Client: A phenylalanine juts from a helix of our target, a prophage protein from Enterobacteriaceae, with tyrosines and charged residues nearby. The binder is an antibody Fv.

Target: MHNKTTPDAAAKALTTLMHALIDIEYTAELARKEEREEYTLFALECIRYTATRSLNDAKNILIADCENGGGYA

Starting binder: VH: EVQLVESGGGLVQPGGSLRLSCATSGFTVIDYRMSWVRQAPGKGLVWIGEVLGDRSYKNYTPSLKDQFTISRDNAKNTLYLQMNSLRAEDTAVYYCTRLRPGSIIPDPGYFDYWGQGTLVTVSS VL: DIQMTQSPSSLSASVGDRVTITCRASQDIRKYLNWYQQKPGKAPKLLIYYASNLDSGVPSRFSGSGSGTDFTFTISSLQPEDIATYYCQQGSPVSFTFGQGTKLEIK

The two are predicted to dock like this:
């Protein structure tokens, strides 16, 4: 995968979210094929976990970029 | 720094029970998918199961789910493996593992940190 | 449940040789396939994730390829320190399965 050149933080955040959607789509497909109740509940939690974590990671990338505004901490 | 330290292994008689502990540091255990993996002497790796989420959702290798229970004590940042009705084929090194957190690359779930392992020997 | 079949179970090769190990999944796992190296007495170490991405610090002589059901792990020029057992692992978001391992020895 090739990173875009502009802006670096926005590209990293977008890539993080795109990868999470790839994982979520696959998790949903596996759960739909299995149809066993315990695996369906676990798959839903995996989806929630992936979405929550990727949103937090993307937000942290953007927040860190703003806080570091080209300067030192 | 991330650390995983297993304990509780030892010699146990067939039919017995044992609880393994995994003390974790450097991260908050409830925020990660946590797993147990075992390896019998001279044999390959076998994933036992994992726990995830604030309600401790669990998933196990189907052939092992009747025998093993994974749990957490979030206040102590500790993962547990309860093993019951142990047999000679359960003799193995037991590893506590963490799955990689979300990242820039799609992550199918690989184990980024492993403990040193604790040996369980089931022998009459 | 997804079964992983690794081939060969063992192999012996000379320093400088190209080494190829294959892994077959019992169903389509897209690119959710990882490779680990395990040296005696140590925990496994991740080498390759998502079929073809090298983990940080892994030498470039290691590579992986494949998608769907058939995957290949390659060492382009075998080094003495590469003596180990190698495992593939399917890493679906819902379950994990390891191949049975390939023991690699230097001739």
């Amino acid at each position: 995968m090739h990173n875009k050149t502009t802006p670096d933080a926005a590209a990293k955040a977008l890539t993080t979210l795109m990868h999470a959607l790839i994982d979520i789509e696959y998790t949903a497909e596996l759960a739909r094929k299995e149809e066993r109740e315990e695996y369906t509940l676990f798959a839903l939690e995996c989806i929630r976990y992936t979405a929550t974590r990727s949103l937090n990671d993307a937000k942290n990338i953007l927040i860190a970029d703003c806080e570091n505004g080209g300067g030192y901490a | 720094e991330v650390q995983l330290v297993e304990s509780g292994g030892g010699l146990v008689q067939p039919g017995g029970s044992l609880r393994l502990s995994c003390a974790t540091s450097g991260f908050t255990v409830i925020d990660y998918r946590m797993s147990w993996v075992r390896q019998a002497p001279g044999k390959g790796l076998v994933w036992i199961g994992e726990v995830l989420g604030d309600r401790s959702y669990k998933n196990y290798t189907p052939s092992l789910k009747d025998q093993f229970t994974i749990s957490r004590d979030n206040a102590k940042n500790t993962l547990y493996l309860q093993m019951n009705s142990l047999r000679a084929e359960d003799t193995a090194v037991y590893y506590c593992t963490r799955l990689r957190p979300g990242s820039i690359i799609p992550d199918p779930g690989y184990f980024d940190y492993w403990g040193q392992g604790t040996l369980v020997t089931v022998s009459s | 449940d997804i079964q992983m079949t690794q081939s060969p179970s063992s192999l012996s090769a000379s320093v400088g040789d190209r080494v190829t190990i294959t892994c077959r999944a019992s169903q389509d796992i897209r690119k959710y396939l990882n490779w680990y190296q395990q040296k005696p007495g140590k925990a496994p170490k991740l080498l390759i994730y998502y079929a073809s991405n090298l983990d940080s610090g892994v030498p470039s002589r290691f590579s992986g390829s494949g998608s769907g059901t058939d995957f290949t792990f390659t060492i382009s020029s075998l080094q003495p320190e590469d003596i180990a057992t190698y495992y593939c692992q399917q890493g679906s978001p819902v379950s994990f399965t390891f191949g049975q391992g390939t023991k690699l020895e230097i001739k």

Consultant: Every structure and outcome here is computed, with no binding measured. Binder residues carry HC or LC, for heavy or light chain, numbered sequentially along each; unlabelled residues are the target's. Each round is compared with the best design so far.

Client: HC Leu52 lies against Phe42, Glu45, Cys46 and Tyr49, and HC Pro106 against His19 and Ile22. Are HC Leu52Phe and HC Pro106Ser bad news for binding?

Consultant: Yes, the prediction is bad news. The phenylalanine loses Glu45 and the serine loses Ile22, so either may fit less snugly.

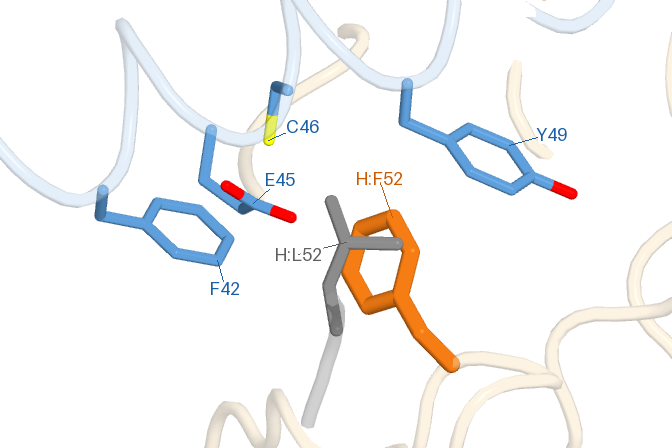
HC Leu52Phe beside Phe42, Glu45, Cys46 and Tyr49, with the old side chain gray, the new orange and target residues blue. Here and below, any dashes link polar atoms that lie close in one sampled model; the text follows the consensus of the predictions, so the two can differ.

Client: HC Glu50 rests on Phe42, and LC Pro93 on Tyr26 and Thr27. Do HC Glu50Gly and LC Pro93Ile cost us anything?

Consultant: No, they gain predicted binding, and both carry forward. Glycine hardly reaches Phe42, while isoleucine meets Asp23 and Tyr26. Removing a charge beside a greasy ring may help, as may the larger hydrophobic side chain.

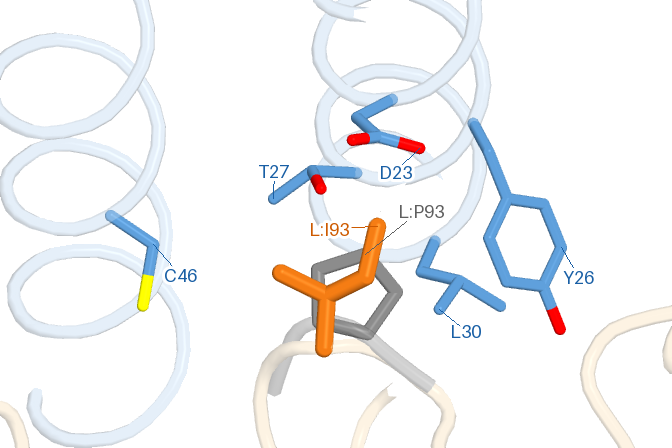
LC Pro93Ile with Asp23, Tyr26 and Thr27.

Client: HC Ser103 grazes Thr15, Thr16, His19 and Asp57; LC Ile93 touches Asp23 and Tyr26. Do HC Ser103Lys and LC Ile93Arg improve affinity?

Consultant: No, predicted affinity drops sharply. No reliable pose emerges, so I can only suspect that a long, charged side chain is hard to accommodate.

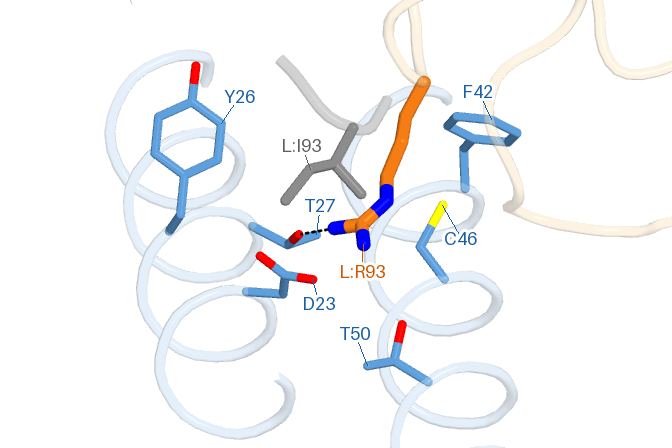
LC Ile93Arg with Asp23, Tyr26 and Cys46.

Client: HC Arg33 just brushes Cys46, as HC Gly50 does Phe42. Frankly, are HC Arg33Phe and HC Gly50Arg bad news?

Consultant: Yes, modelled binding suffers. Both newcomers press on Phe42, while LC Val94 loses Phe42 and Ala43. They probably crowd the light chain away.

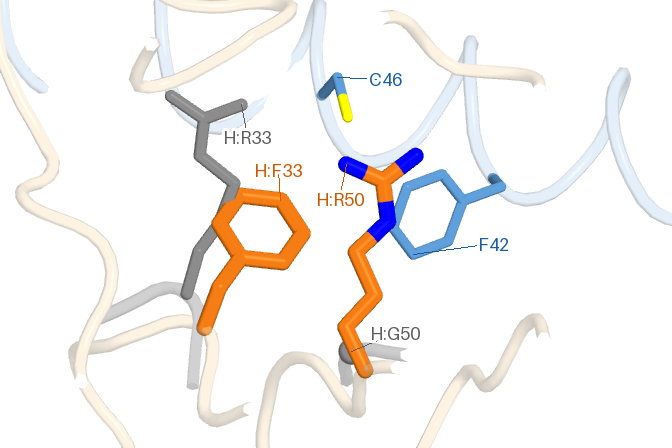
HC Arg33Phe and HC Gly50Arg near Phe42 and Cys46.

Client: HC Ile104 touches Lys12 and hydrogen-bonds to His19 through its backbone. LC Arg30 pairs with Glu25 and leans on Tyr26. Are HC Ile104Leu and LC Arg30Trp bad news?

Consultant: Yes, very bad in the prediction. Leucine keeps the bond but loses Lys12. Tryptophan covers Ile22, Glu25 and Tyr26, but that may not repay the lost salt bridge.

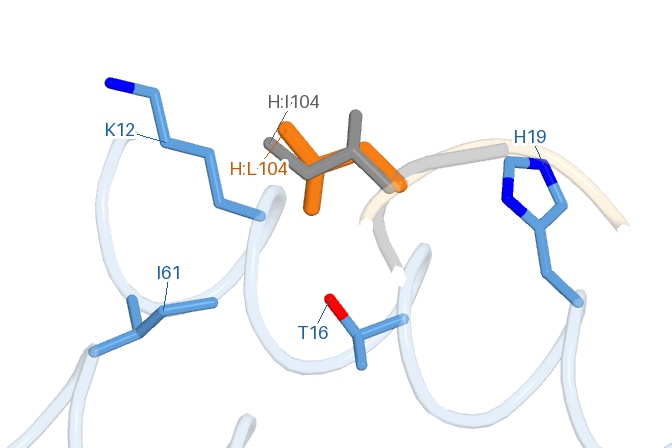
HC Ile104Leu with Lys12, Thr16 and His19.

Client: HC Asp31 makes a backbone hydrogen bond to Tyr49, and HC Ile105 one to His19. Do HC Asp31Ile and HC Ile105Gln cost anything?

Consultant: No, predicted binding holds, with no gain to carry forward. Both bonds survive, presumably because main-chain atoms make them.

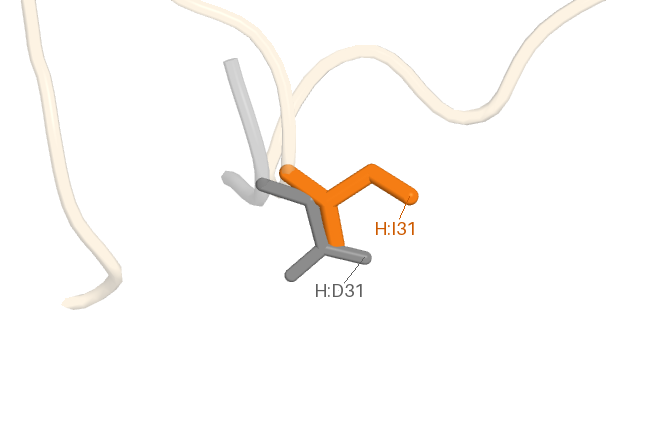
HC Asp31Ile, with no target residue near enough to draw.

Client: LC Tyr32 hydrogen-bonds to Asp23 and rests on Tyr26. Does LC Tyr32Met improve affinity, alongside HC Asp31Glu at that Tyr49 contact?

Consultant: No, computed affinity falls steeply. Glutamate's backbone bonds to Tyr49 and Arg53. Methionine keeps Tyr26 but has no hydroxyl for Asp23, a plausible cause, though not isolated.

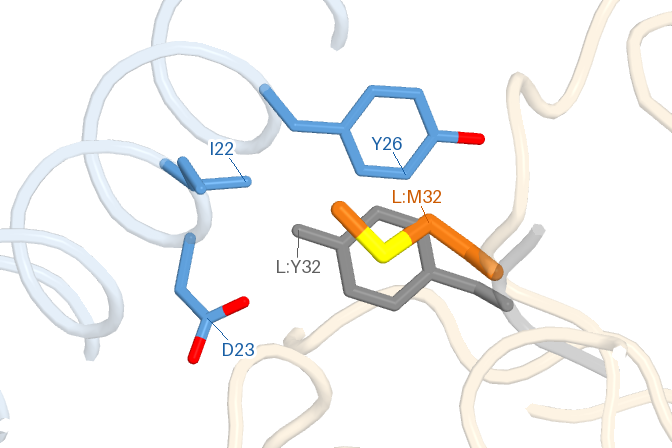
LC Tyr32Met with Ile22, Asp23 and Tyr26.

Client: Take HC Leu52 again, on its patch from Phe42 to Tyr49, and the lightly touching HC Ser103. Are HC Leu52Thr and HC Ser103Gln bad news?

Consultant: Yes, predicted binding suffers. Glutamine stays peripheral, while threonine loses Cys46 and Tyr49, probably being too short to span the patch.

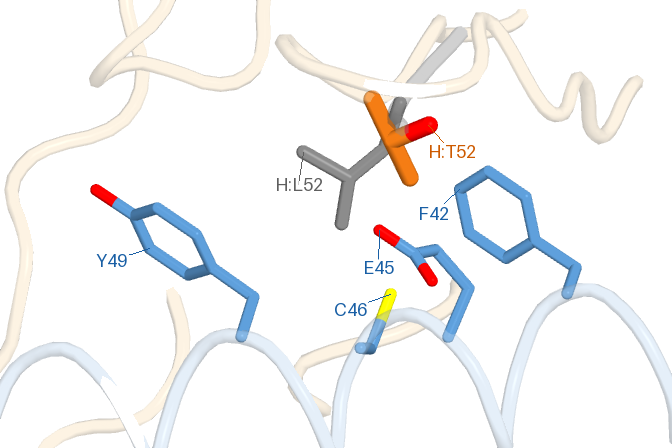
HC Leu52Thr with Phe42, Glu45, Cys46 and Tyr49.

Client: HC Gly50 skims Phe42, and LC Phe96 has no stable target contact. Do HC Gly50Glu and LC Phe96Tyr spell trouble?

Consultant: Yes, serious trouble in the model. The tyrosine makes no lasting contact, glutamate returns to Phe42, and HC Leu52 slips off Cys46 and Tyr49. As with arginine, a long, charged side chain at HC 50 seems to displace its neighbours.

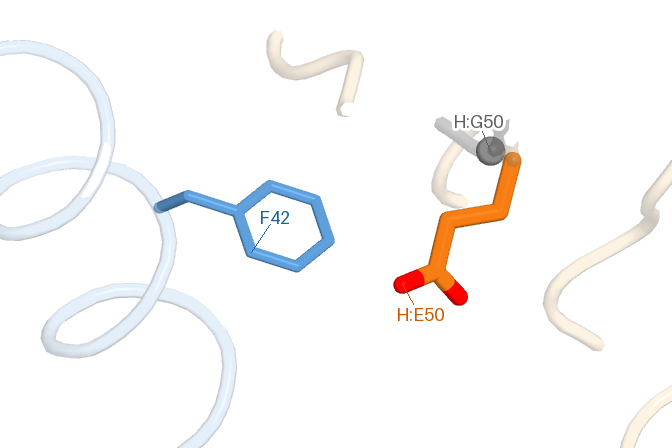
HC Gly50Glu beside Phe42.

Client: HC Tyr57 lies on Leu41, Phe42 and Glu45, while HC Arg33 brushes Cys46. Do HC Arg33Gln and HC Tyr57Phe cost us binding?

Consultant: No, it is expected to hold, so the best design so far stands. Glutamine reaches Phe42, and phenylalanine keeps the tyrosine's partners, suggesting the hydroxyl is dispensable.

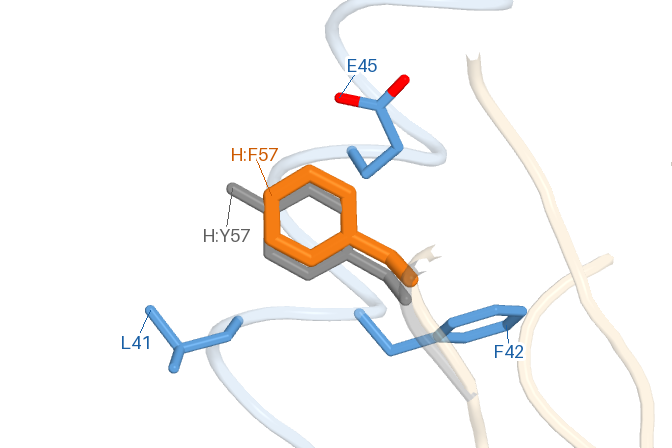
HC Tyr57Phe with Leu41, Phe42 and Glu45.

Client: With HC Tyr57 on that same patch and LC Arg30 on Glu25 and Tyr26, do HC Tyr57Trp and LC Arg30Glu improve affinity?

Consultant: No, predicted affinity plunges, leaving no trustworthy pose. The glutamate could repel Glu25, and tryptophan may be too bulky.

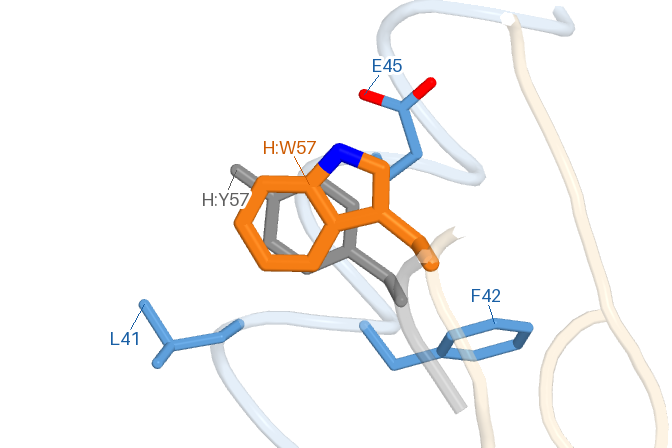
HC Tyr57Trp with Leu41, Phe42 and Glu45.

Client: HC Asp107 bonds through its backbone to Asp23, despite their like charges. LC Val94 sits against Tyr39, Phe42 and Ala43. Bluntly, are HC Asp107Arg and LC Val94Met bad news?

Consultant: Yes, computed binding weakens. Arginine forms no salt bridge and loses the backbone bond, and HC Ile105 loses its bond to His19. Methionine trades Phe42 for Thr27 and Leu30. Either replacement may unsettle its loop.

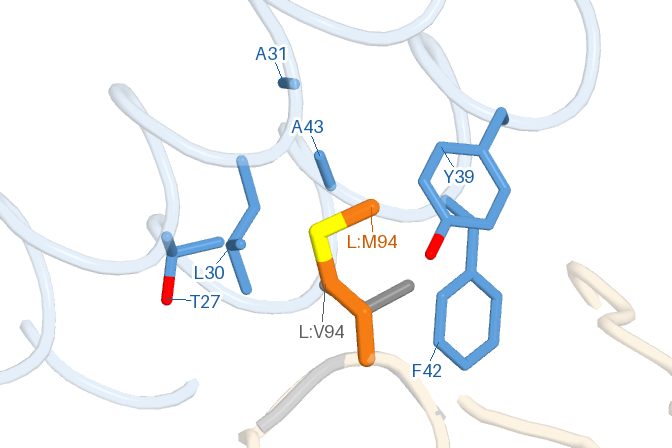
LC Val94Met with Thr27, Leu30, Tyr39, Phe42 and Ala43.

Client: HC Gly102 scarcely meets Asp57, and LC Ser92 skims Tyr26 and Leu30. Are HC Gly102Glu and LC Ser92Arg harmful?

Consultant: Yes, severely so in the prediction, with no dependable pose to explain it. These spots may lack room for large, charged side chains.

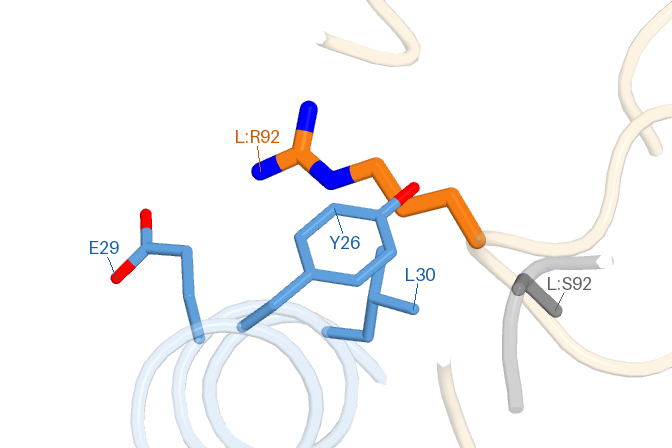
LC Ser92Arg laid onto the earlier design's pose, with Tyr26, Glu29 and Leu30.

Client: HC Asp31 has its backbone bond to Tyr49, and HC Val51 grazes Phe42. Do HC Asp31Glu and HC Val51Tyr cost anything?

Consultant: Yes, predicted binding is lost. Glutamate drops the bond this time, and tyrosine finds no steady partner. Its bulk may shift the loop, since HC Arg55 now approaches the like-charged Arg48.

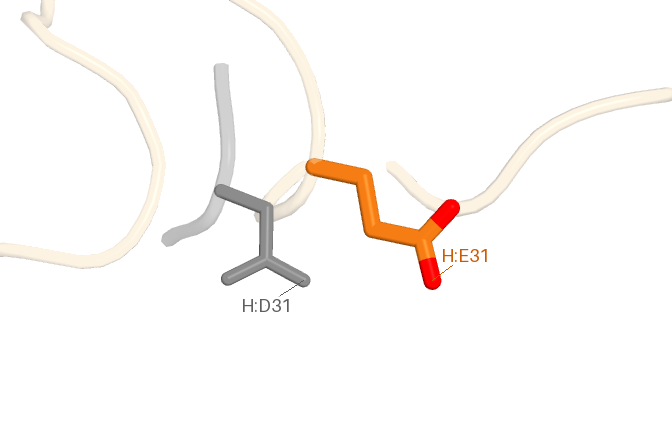
HC Asp31Glu, with no target residue within drawing range.

Client: HC Ser103 lightly touches the His19 region and Asp57, as LC Asp28 does Tyr26. Do HC Ser103Gln and LC Asp28Asn improve affinity?

Consultant: No, modelled affinity is steady, and neither is kept. Both remain marginal contacts. This points to HC Leu52Thr as the likelier culprit in its earlier pairing with the glutamine.

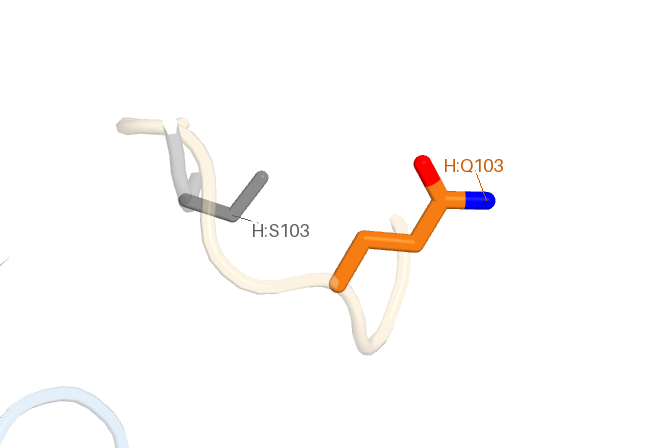
HC Ser103Gln, with the old binder laid onto the new pose and no target residue close enough to draw.

Client: HC Tyr57 covers Leu41, Phe42 and Glu45, and HC Pro108 makes no steady contact. Are HC Tyr57Ala and HC Pro108Glu bad news?

Consultant: No, good news: predicted binding rises, and both are kept. Alanine still meets Phe42 and Glu45, while glutamate only brushes Asp23, Tyr49 and Thr50. HC Asp54 leaves the like-charged Glu45 and forms a salt bridge with Arg48. Losing the ring may let that loop resettle, though either replacement could be responsible.

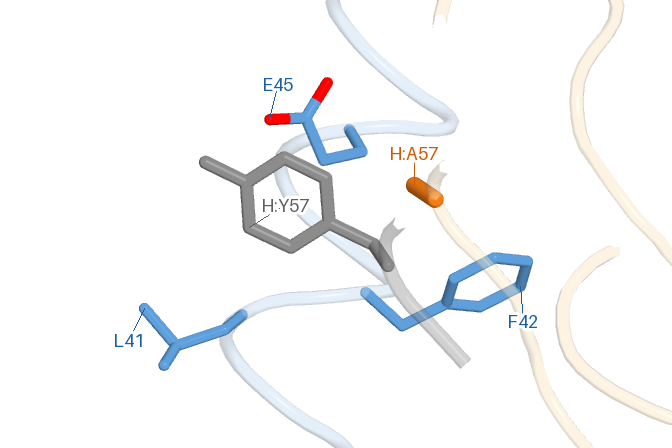
HC Tyr57Ala with Leu41, Phe42 and Glu45.

Client: Which design is best overall?

Consultant: The one carrying HC Glu50Gly, HC Tyr57Ala, HC Pro108Glu and LC Pro93Ile. It is predicted to bind far better than the start, with moderate confidence in its interface.

Final binder: VH: EVQLVESGGGLVQPGGSLRLSCATSGFTVIDYRMSWVRQAPGKGLVWIGGVLGDRSAKNYTPSLKDQFTISRDNAKNTLYLQMNSLRAEDTAVYYCTRLRPGSIIPDEGYFDYWGQGTLVTVSS VL: DIQMTQSPSSLSASVGDRVTITCRASQDIRKYLNWYQQKPGKAPKLLIYYASNLDSGVPSRFSGSGSGTDFTFTISSLQPEDIATYYCQQGSIVSFTFGQGTKLEIK

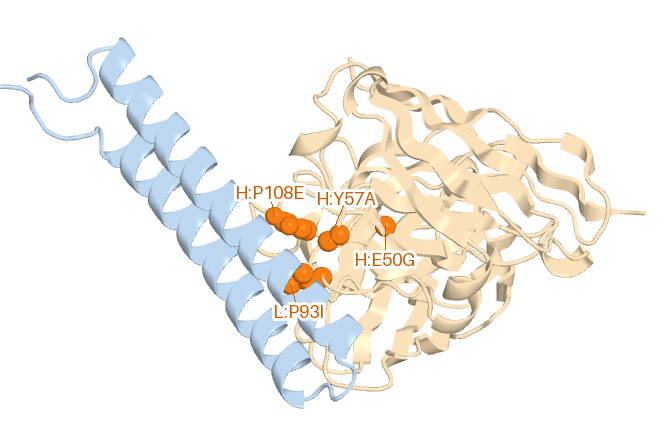
The whole final complex, target pale blue and binder pale orange, with side chains that differ from the start as orange spheres.

Client: What does this target want from a binder?

Consultant: Since replacements came in pairs, these are inferences. Around Phe42, the predictions favor compact side chains: leucine at HC 52, valine at LC 94, glycine at HC 50 and alanine at HC 57. Around Tyr26, they favor hydrophobic isoleucine at LC 93, tyrosine at LC 32 to bond with Asp23, and arginine at LC 30 to pair with Glu25. Aspartate at HC 54 suits Arg48.

His19 is held by the backbone of HC 104 and 105, with proline at HC 106 alongside. They disfavor crowding Phe42, giving up the polar partners of Asp23 and Glu25, and placing long, charged side chains at HC 50, HC 102, LC 92 or LC 93.